Antibody mutations against an ArsR family transcriptional regulator

The target is an ArsR family transcriptional regulator: MKMEWTLKTDEELRESLRICQFDEGELERQAAFHKGLADPTRLKIVRLLGIAPMCLCELSSALEMPNSTLTHHLRLLERGEVIRSTRLGRNTVFQLTEKEVGEHV

The starting antibody Fv, numbered sequentially along each chain: VH: QVQLVQSGAEVKKPGASVKVSCKASGYFFTWFVLHWVRQAPGQGLEWMGYIIPDDGSAKYHQNFKDRVTMTRDTSISTAYMELSRLRSDDTAVYYCARLGYLSTGAWSFAYWGQGTTVTVSS VL: DIVMSQSPSSLSASVGDRVTITCKSSQSLYNPNNDINLLAWYQQKPGKSPKLLIYWGSTLLSGVPDRFSGSGSGTDFTLTISSLQPEDFATYYCQQGRIPITFGQGTKLEIK

Predicted starting complex, target first:
């Protein structure tokens, strides 16, 4: 038996929306996270930081990329909460954040 | 919370191979390298190498390069260490380990598996 | 490989004693870019995995009792336990954080 598709009524759609309670702040955080990762250079940065925390100069050397270009990518990753930074000595060091994988149980 | 859970104890004969698993949870498995460290009975700790789960590439300590293979299955967040041509002096507890975050032990092993005992006896 | 020399190899002490364990590296572990030393201390009890106590030479991991302290820089490092408790009898390892990673041989701390 084929599953029959029917056009939903306006009432059915409104009920679906009430069940889907949007947290606009959380949606913005999730969107920034995915935007932070949606670039090949930023994925390379993530891989490098998976080896160890690194400063801007180490990332610049590894990627053969100017600091100004890297700063742009690092800002997007920070906005997405993919990375965070901490001052250690005279350098800023970047690391991957404590993001959890998987669904809530 | 980061957890590393390893496979159970193994008994092997000389010349055989052993494959130890390490299942990771509490973080993005493909984001962080996993290290392997072993400890012979009554002895200290010996670093074996690490695997980069994202692309499966690995770096091995020179002492193990000819006999060790590190792999992973990203679909089940599991890393593997296989040691071939076993000798009696490969009898040890084998650990997987991960570096800590900057606030919890950066550049140091903050997270360890429970260990897998491998016994190689003739 | 960087050689890590730990001393003493074993030590007998009583509850309440102050204990020091030393660790020397064949190369400097100081990273001037970050003003840190790539040196960690671990505690290991029989049948258990190692437990990180101190990283960066002197930074105490959260949750580790403050009777533990680390000191030193460059090539010479010390772990100090200011007043031994019964749960402190274990084996202690230092570890340098450059690749390839190496550990000290260990110091077994036993009850007198």
């Amino acid at each position: 038996m084929k599953m029959e598709w029917t056009l939903k009524t306006d009432e059915e759609l409104r009920e679906s929306l009430r069940i889907c309670q949007f947290d606009e702040g959380e949606l913005e955080r999730q969107a920034a996270f995915h935007k932070g990762l949606a670039d090949p250079t930023r994925l390379k940065i993530v891989r490098l930081l998976g080896i160890a925390p690194m400063c801007l100069c180490e990332l610049s050397s590894a990627l053969e990329m100017p600091n100004s270009t890297l700063t742009h990518h690092l800002r997007l990753l920070e906005r997405g909460e993919v990375i965070r930074s901490t001052r250690l000595g005279r350098n800023t060091v970047f690391q991957l954040t404590e993001k959890e994988v998987g669904e809530h149980v | 919370q980061v957890q590393l859970v390893q496979s159970g104890a193994e008994v092997k004969k000389p010349g055989a191979s052993v494959k130890v698993s390490c299942k990771a949870s509490g973080y993005f498995f493909t984001w962080f390298v996993l290290h392997w460290v072993r400890q012979a009975p009554g002895q200290g700790l010996e670093w074996m190498g690490y695997i980069i789960p994202d692309d499966g590439s690995a770096k091995y300590h020179q002492n193990f390069k000819d006999r060790v293979t590190m792999t992973r299955d990203t679909s089940i967040s599991t890393a593997y260490m296989e040691l071939s041509r076993l000798r009696s002096d490969d009898t040890a507890v084998y650990y997987c380990a991960r570096l800590g975050y900057l606030s919890t032990g950066a550049w140091s092993f903050a997270y360890w598996g429970q260990g897998t005992t491998v016994t190689v006896s003739s | 490989d960087i050689v890590m020399s730990q001393s003493p190899s074993s030590l007998s002490a009583s509850v309440g004693d102050r204990v020091t364990i030393t660790c020397k590296s064949s190369q400097s572990l100081y990273n001037p870019n970050n003003d840190i030393n790539l040196l960690a201390w671990y505690q290991q009890k029989p049948g258990k995995s190692p437990k990180l106590l101190i990283y960066w030479g002197s930074t105490l991991l959260s949750g580790v009792p403050d009777r533990f302290s680390g000191s030193g820089s460059g090539t010479d490092f010390t772990l100090t336990i200011s007043s031994l408790q019964p749960e402190d009898f274990a084996t202690y390892y230092c570890q340098q954080g450059r690749i390839p990673i190496t550990f000290g041989q260990g110091t077994k701390l036993e009850i007198k």

Every structure and every verdict on binding here comes from computation, not measurement.

Q: In round one, does heavy Leu102 to Gln gain or lose predicted affinity relative to the start?

A: It loses predicted affinity, so the start remains the running best. In CDR-H3, the leucine packs against target Pro53, Val93 and Gln95 and makes a backbone hydrogen bond to Gln95. The variant cannot be placed reliably, but a polar amide probably suits this largely nonpolar patch less well.

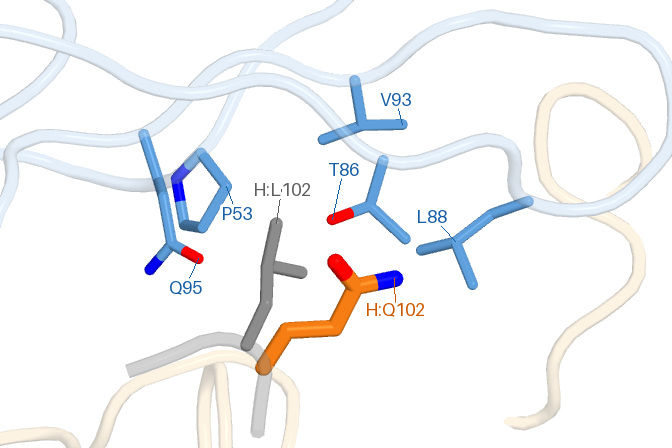
Heavy Leu102 to Gln, overlaid on the earlier pose, with the old side chain gray, the new one orange and target residues, including Pro53, Val93 and Gln95, blue. The close-ups each come from a single predicted structure, whose polar contacts are dashed; a bond that most other predictions lack is treated as absent in the text.

Q: Would you estimate that heavy Trp31 to Phe with heavy Asp55 to Ser strengthens, weakens or preserves binding?

A: The pair weakens it, by the computed estimate, and is dropped. Heavy Trp31, in CDR-H1, lies against target Phe33, Val46, Val82, Leu96 and Lys99, while heavy Asp55, in CDR-H2, forms a salt bridge with target Arg47. The new arrangement is uncertain. A smaller ring may cover less surface, and serine has no charge to offer, so either mutation could be responsible.

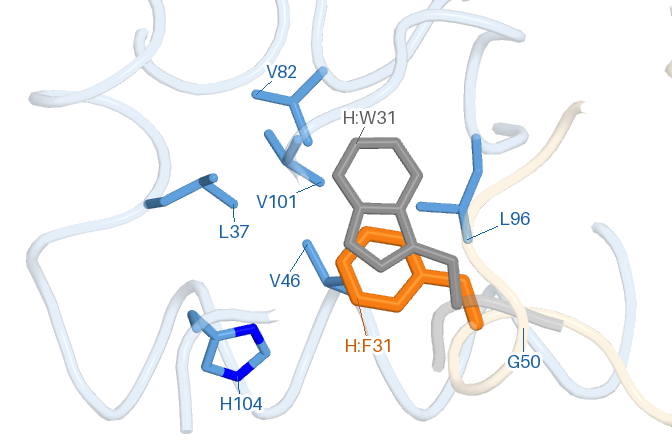
Heavy Trp31 to Phe, with target residues including Val46, Val82 and Leu96.

Q: Would heavy Phe28 to Ile with heavy Ile52 to Leu be worth keeping?

A: Yes, predicted binding improves, and this becomes the running best. In CDR-H1, heavy Phe28 touches target Phe33, Lys99, Glu100 and Val101, whereas isoleucine keeps only Lys99. In CDR-H2, heavy Leu52 rests on target Arg47 just as its predecessor does. Elsewhere, heavy Val33 gains packing against target Gly50. These contacts do not readily explain the gain, and neither mutation can take the credit alone.

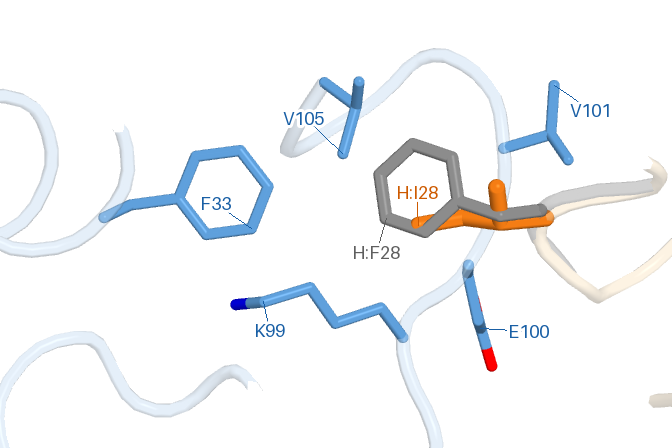
Heavy Phe28 to Ile, with target residues including Phe33, Lys99 and Val101.

Q: Which way does predicted affinity move with light Pro32 to Ser and light Asn33 to Leu?

A: Sharply downward, and both are discarded. In CDR-L1, the proline only grazes target Arg90, and the asparagine has a backbone hydrogen bond to target Asn91. No dependable pose emerges. Losing a rigid proline or a polar asparagine might reshape the loop, but this round cannot separate the two.

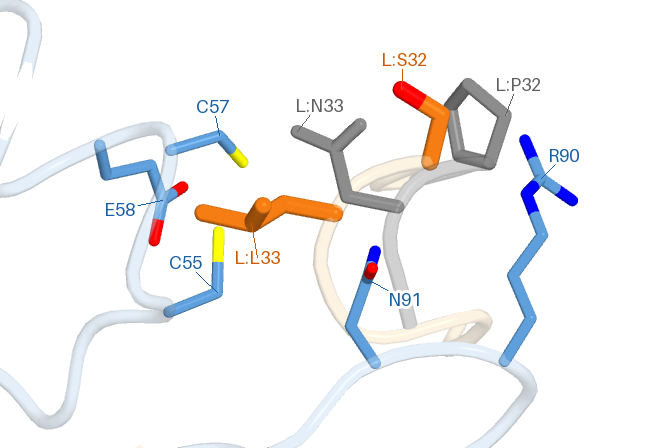
Light Pro32 to Ser and Asn33 to Leu, overlaid on the earlier pose near target Glu58, Arg90 and Asn91.

Q: Is the heavy Val33 to Leu variant predicted to be the better binder?

A: No, it is predicted far worse, so valine stays. This CDR-H1 residue sits against target Gly50 and Ile51, its backbone hydrogen-bonded to that of Gly50. Leucine's placement is unresolved, but where two backbones approach so closely, a longer side chain plausibly pushes them apart.

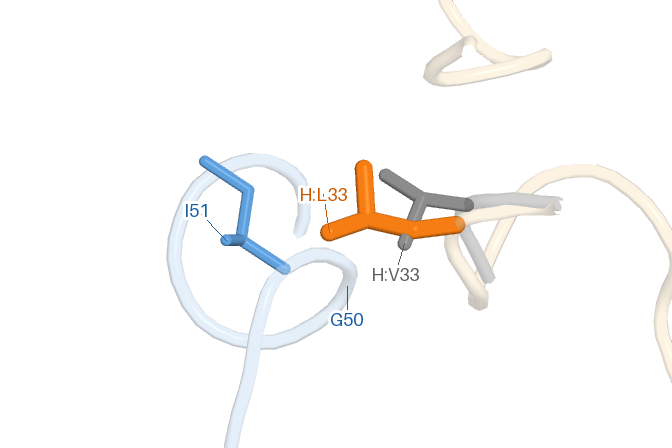
Heavy Val33 to Leu, overlaid on the earlier pose beside target Gly50 and Ile51.

Q: Does heavy Leu99 to Val gain or lose affinity relative to the running best?

A: It loses a great deal of predicted affinity and is set aside. This CDR-H3 leucine only brushes target Ile51 and Ala52, and the variant has no trustworthy pose, so contacts explain little. Perhaps leucine supports the loop's shape in a way that the shorter, beta-branched valine cannot.

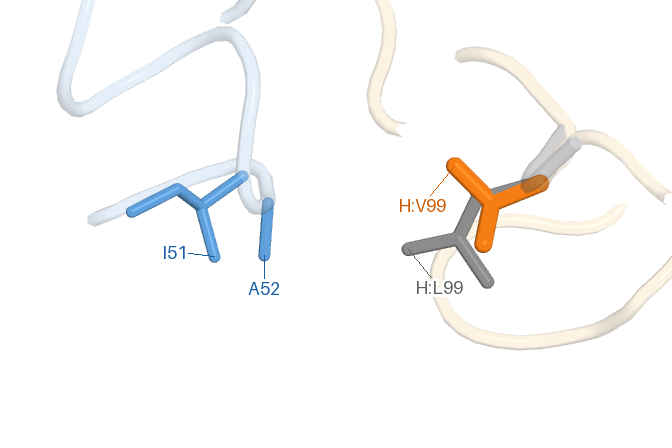
Heavy Leu99 to Val, overlaid on the earlier pose beside target Ile51 and Ala52.

Q: What is your estimate for heavy Trp107 to Gly: stronger, weaker or unchanged binding?

A: Much weaker, by this prediction, and tryptophan stays. From CDR-H3, its broad ring covers target Pro53, Leu88 and Val93. The variant's contacts are unknown, but removing the whole side chain probably uncovers that hydrophobic surface and may also loosen the loop.

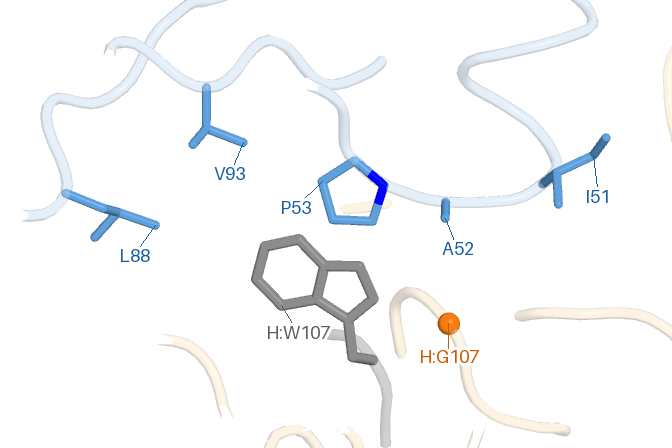
Heavy Trp107 to Gly, with target residues including Pro53, Leu88 and Val93.

Q: If heavy Gly26 to Glu were adopted, would it be worth keeping?

A: No, predicted binding declines steeply. This CDR-H1 glycine lies at the rim, in faint contact with target Lys99 and Glu100. A new negative charge might be repelled by Glu100, although with a lysine also nearby and no reliable pose, that explanation is tentative.

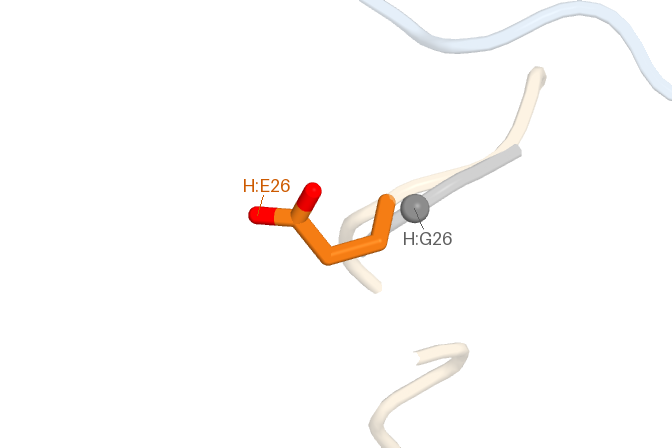
Heavy Gly26 to Glu, overlaid on the earlier pose, with no target residue near enough to draw.

Q: In which direction do heavy Tyr27 to Trp and heavy Asp54 to Ser together move predicted affinity?

A: Far downward, so neither is carried forward. The CDR-H1 tyrosine skims target Lys99, Glu100 and Val101, while the CDR-H2 aspartate lies against target Arg47 and forms a salt bridge with it. How the variant sits is unclear. Losing the charge pair is a plausible cost, but the bulkier ring may contribute too.

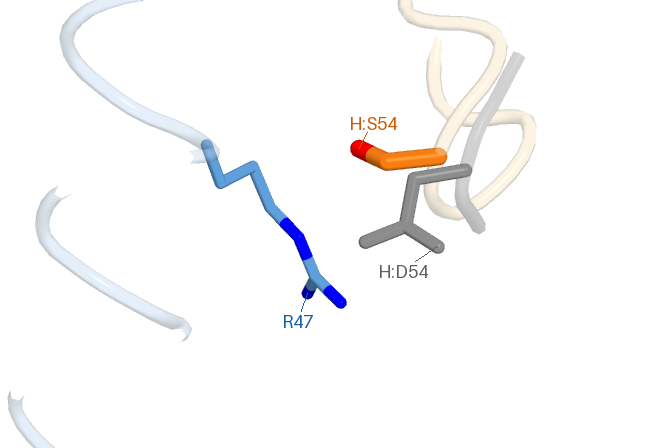
Heavy Asp54 to Ser, overlaid on the earlier pose beside target Arg47.

Q: Is a variant with heavy Tyr27 to Val and heavy Asp55 to Arg predicted to bind better?

A: No, it is predicted much worse and is dropped. Arginine replaces a salt-bridge partner of target Arg47 with a like charge, which suggests repulsion. Valine meanwhile removes an aromatic ring that may support CDR-H1. With both changed and no convincing pose, the blame cannot be divided.

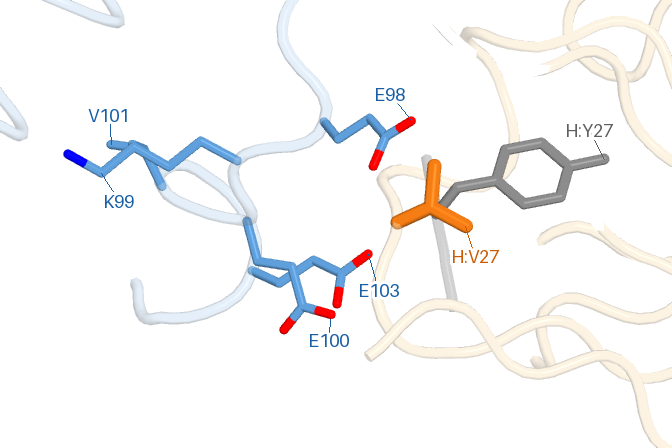
Heavy Tyr27 to Val, with target residues including Lys99, Glu100 and Val101.

Q: Is affinity gained or lost with heavy Trp31 to Phe plus heavy Trp107 to Ile?

A: Predicted affinity is lost by a wide margin, and the running best stands. Heavy Trp31 covers the patch around target Val46 and Leu96, and heavy Trp107 the one around target Pro53 and Leu88. Both replacements are hydrophobic but smaller, so size and shape may matter, though neither can be located with confidence or judged separately.

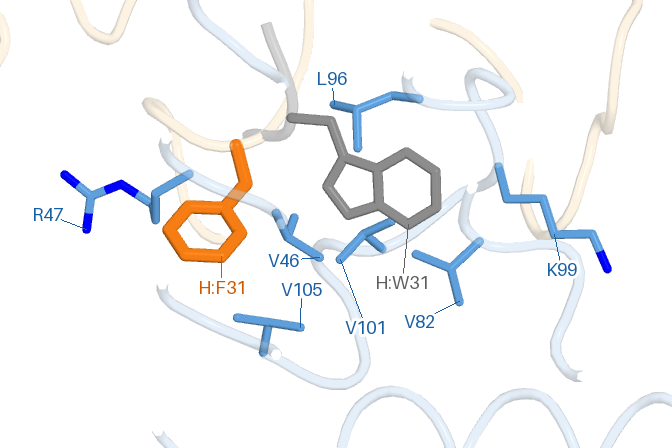
Heavy Trp31 to Phe, with target residues including Val46, Val82, Leu96 and Lys99.

Q: Would you expect light Asn34 to Phe to strengthen, weaken or preserve binding?

A: It strengthens predicted binding greatly and joins the running best. In CDR-L1, the asparagine packs only against target Leu88. Phenylalanine keeps that contact and reaches target Cys55, Asn91 and Val93, with a hydrogen bond between its backbone and that of target Gly89. The ring appears to fill a mostly nonpolar surface that the small amide leaves open.

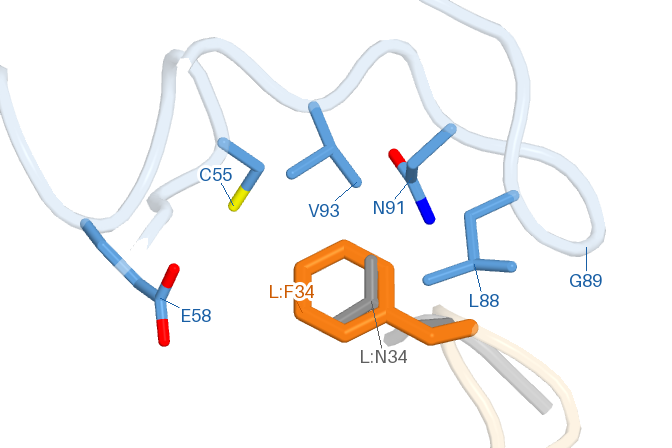
Light Asn34 to Phe, with target residues including Cys55, Leu88, Asn91 and Val93.

Q: Would heavy Gly26 to Asn be worth adopting?

A: Not especially; predicted binding hardly changes, and glycine stays. Where glycine grazes target Lys99 and Glu100, asparagine grazes only Glu100. The position therefore tolerates a side chain, which suggests that glutamate's earlier trouble lies in its charge or length.

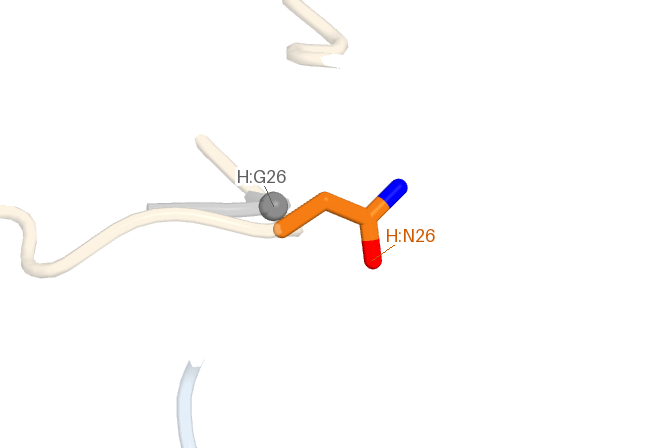
Heavy Gly26 to Asn, with no target residue near enough to draw.

Q: Where does predicted affinity go with heavy Val33 to Trp?

A: Steeply downward, and valine is retained. There is no credible pose to compare with valine's close fit against target Gly50 and Ile51. Since leucine also fares badly here, the simplest inference is that larger side chains lack room and disturb the backbone hydrogen bond.

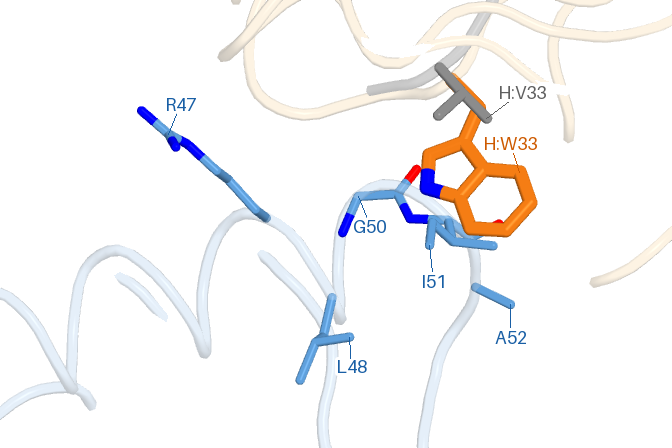
Heavy Val33 to Trp, overlaid on the earlier pose near target Arg47, Gly50 and Ile51.

Q: Is the light Asn31 to Tyr variant predicted to be the better binder?

A: Yes, it is predicted better and becomes the running best. This CDR-L1 asparagine has no consistent target contact, whereas the longer tyrosine hydrogen-bonds to target Glu58. Light Asn33 also gains a hydrogen bond to Glu58 and packing against target Cys55, and heavy Trp107 picks up target Ala52. The benefit may come from both the added reach and the settling of other residues.

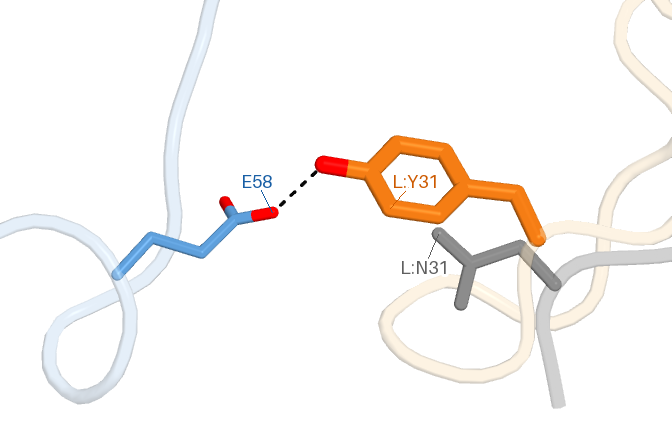
Light Asn31 to Tyr, with target Glu58.

Q: Does heavy Trp107 to Tyr gain or lose affinity against the running best?

A: It loses predicted affinity heavily and is not kept. Tryptophan now lies against target Ala52, Pro53 and Leu88. Tyrosine holds Ala52 and Pro53 and adds a hydrogen bond to the Pro53 backbone, but gives up Leu88. Light Asn33 also loses its contacts with target Cys55 and Glu58. The new bond apparently cannot replace the larger ring's coverage.

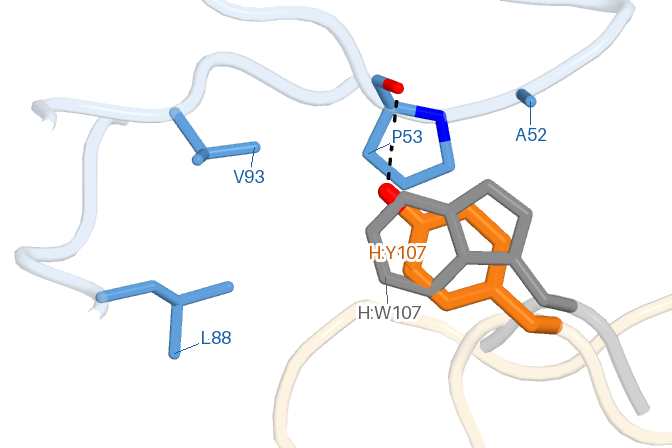
Heavy Trp107 to Tyr, with target Ala52, Pro53, Leu88 and Val93.

The overall best design carries heavy Phe28 to Ile, heavy Ile52 to Leu, light Asn34 to Phe and light Asn31 to Tyr. It is predicted to bind far better than the start, and its interface is modelled with confidence.

Its sequence is: VH: QVQLVQSGAEVKKPGASVKVSCKASGYIFTWFVLHWVRQAPGQGLEWMGYILPDDGSAKYHQNFKDRVTMTRDTSISTAYMELSRLRSDDTAVYYCARLGYLSTGAWSFAYWGQGTTVTVSS VL: DIVMSQSPSSLSASVGDRVTITCKSSQSLYYPNFDINLLAWYQQKPGKSPKLLIYWGSTLLSGVPDRFSGSGSGTDFTLTISSLQPEDFATYYCQQGRIPITFGQGTKLEIK

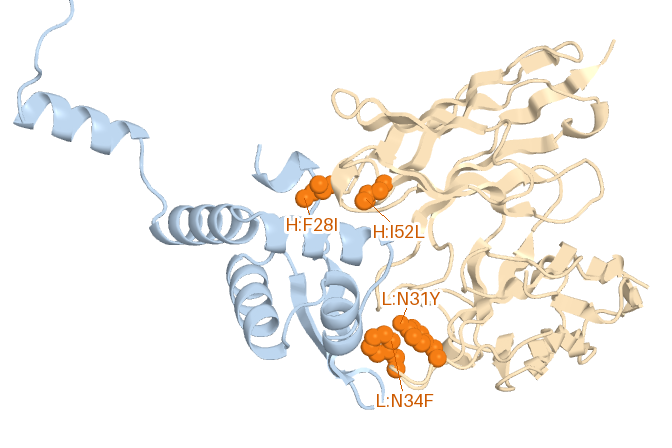
The final complex, with the target pale blue, the binder pale orange and side chains that differ from the start as orange spheres.

The predictions favor large aromatic side chains on this target's hydrophobic patches: heavy Trp31 against target Phe33, Val46, Val82 and Leu96, heavy Trp107 across target Ala52, Pro53 and Leu88, and light Phe34 against target Met54, Cys55, Leu88 and Val93. Single mutations support the last two, while heavy Trp31 is only ever changed alongside another residue. Nonpolar leucines are preferred at heavy 99 and 102, and a compact valine at heavy 33, where the backbone meets target Gly50.

Among polar contacts, the predictions favor a tyrosine at light 31 that reaches target Glu58. On the evidence of paired mutations, they also favor keeping heavy Asp54 and Asp55 beside target Arg47, and light Pro32 and Asn33 beside target Arg90 and Asn91. They disfavor extra bulk at heavy 33, smaller residues at heavy 107, glutamine at heavy 102, valine at heavy 99 and glutamate at heavy 26. Those last two positions make only marginal contact with the target, so a residue with little visible role is not necessarily free to change.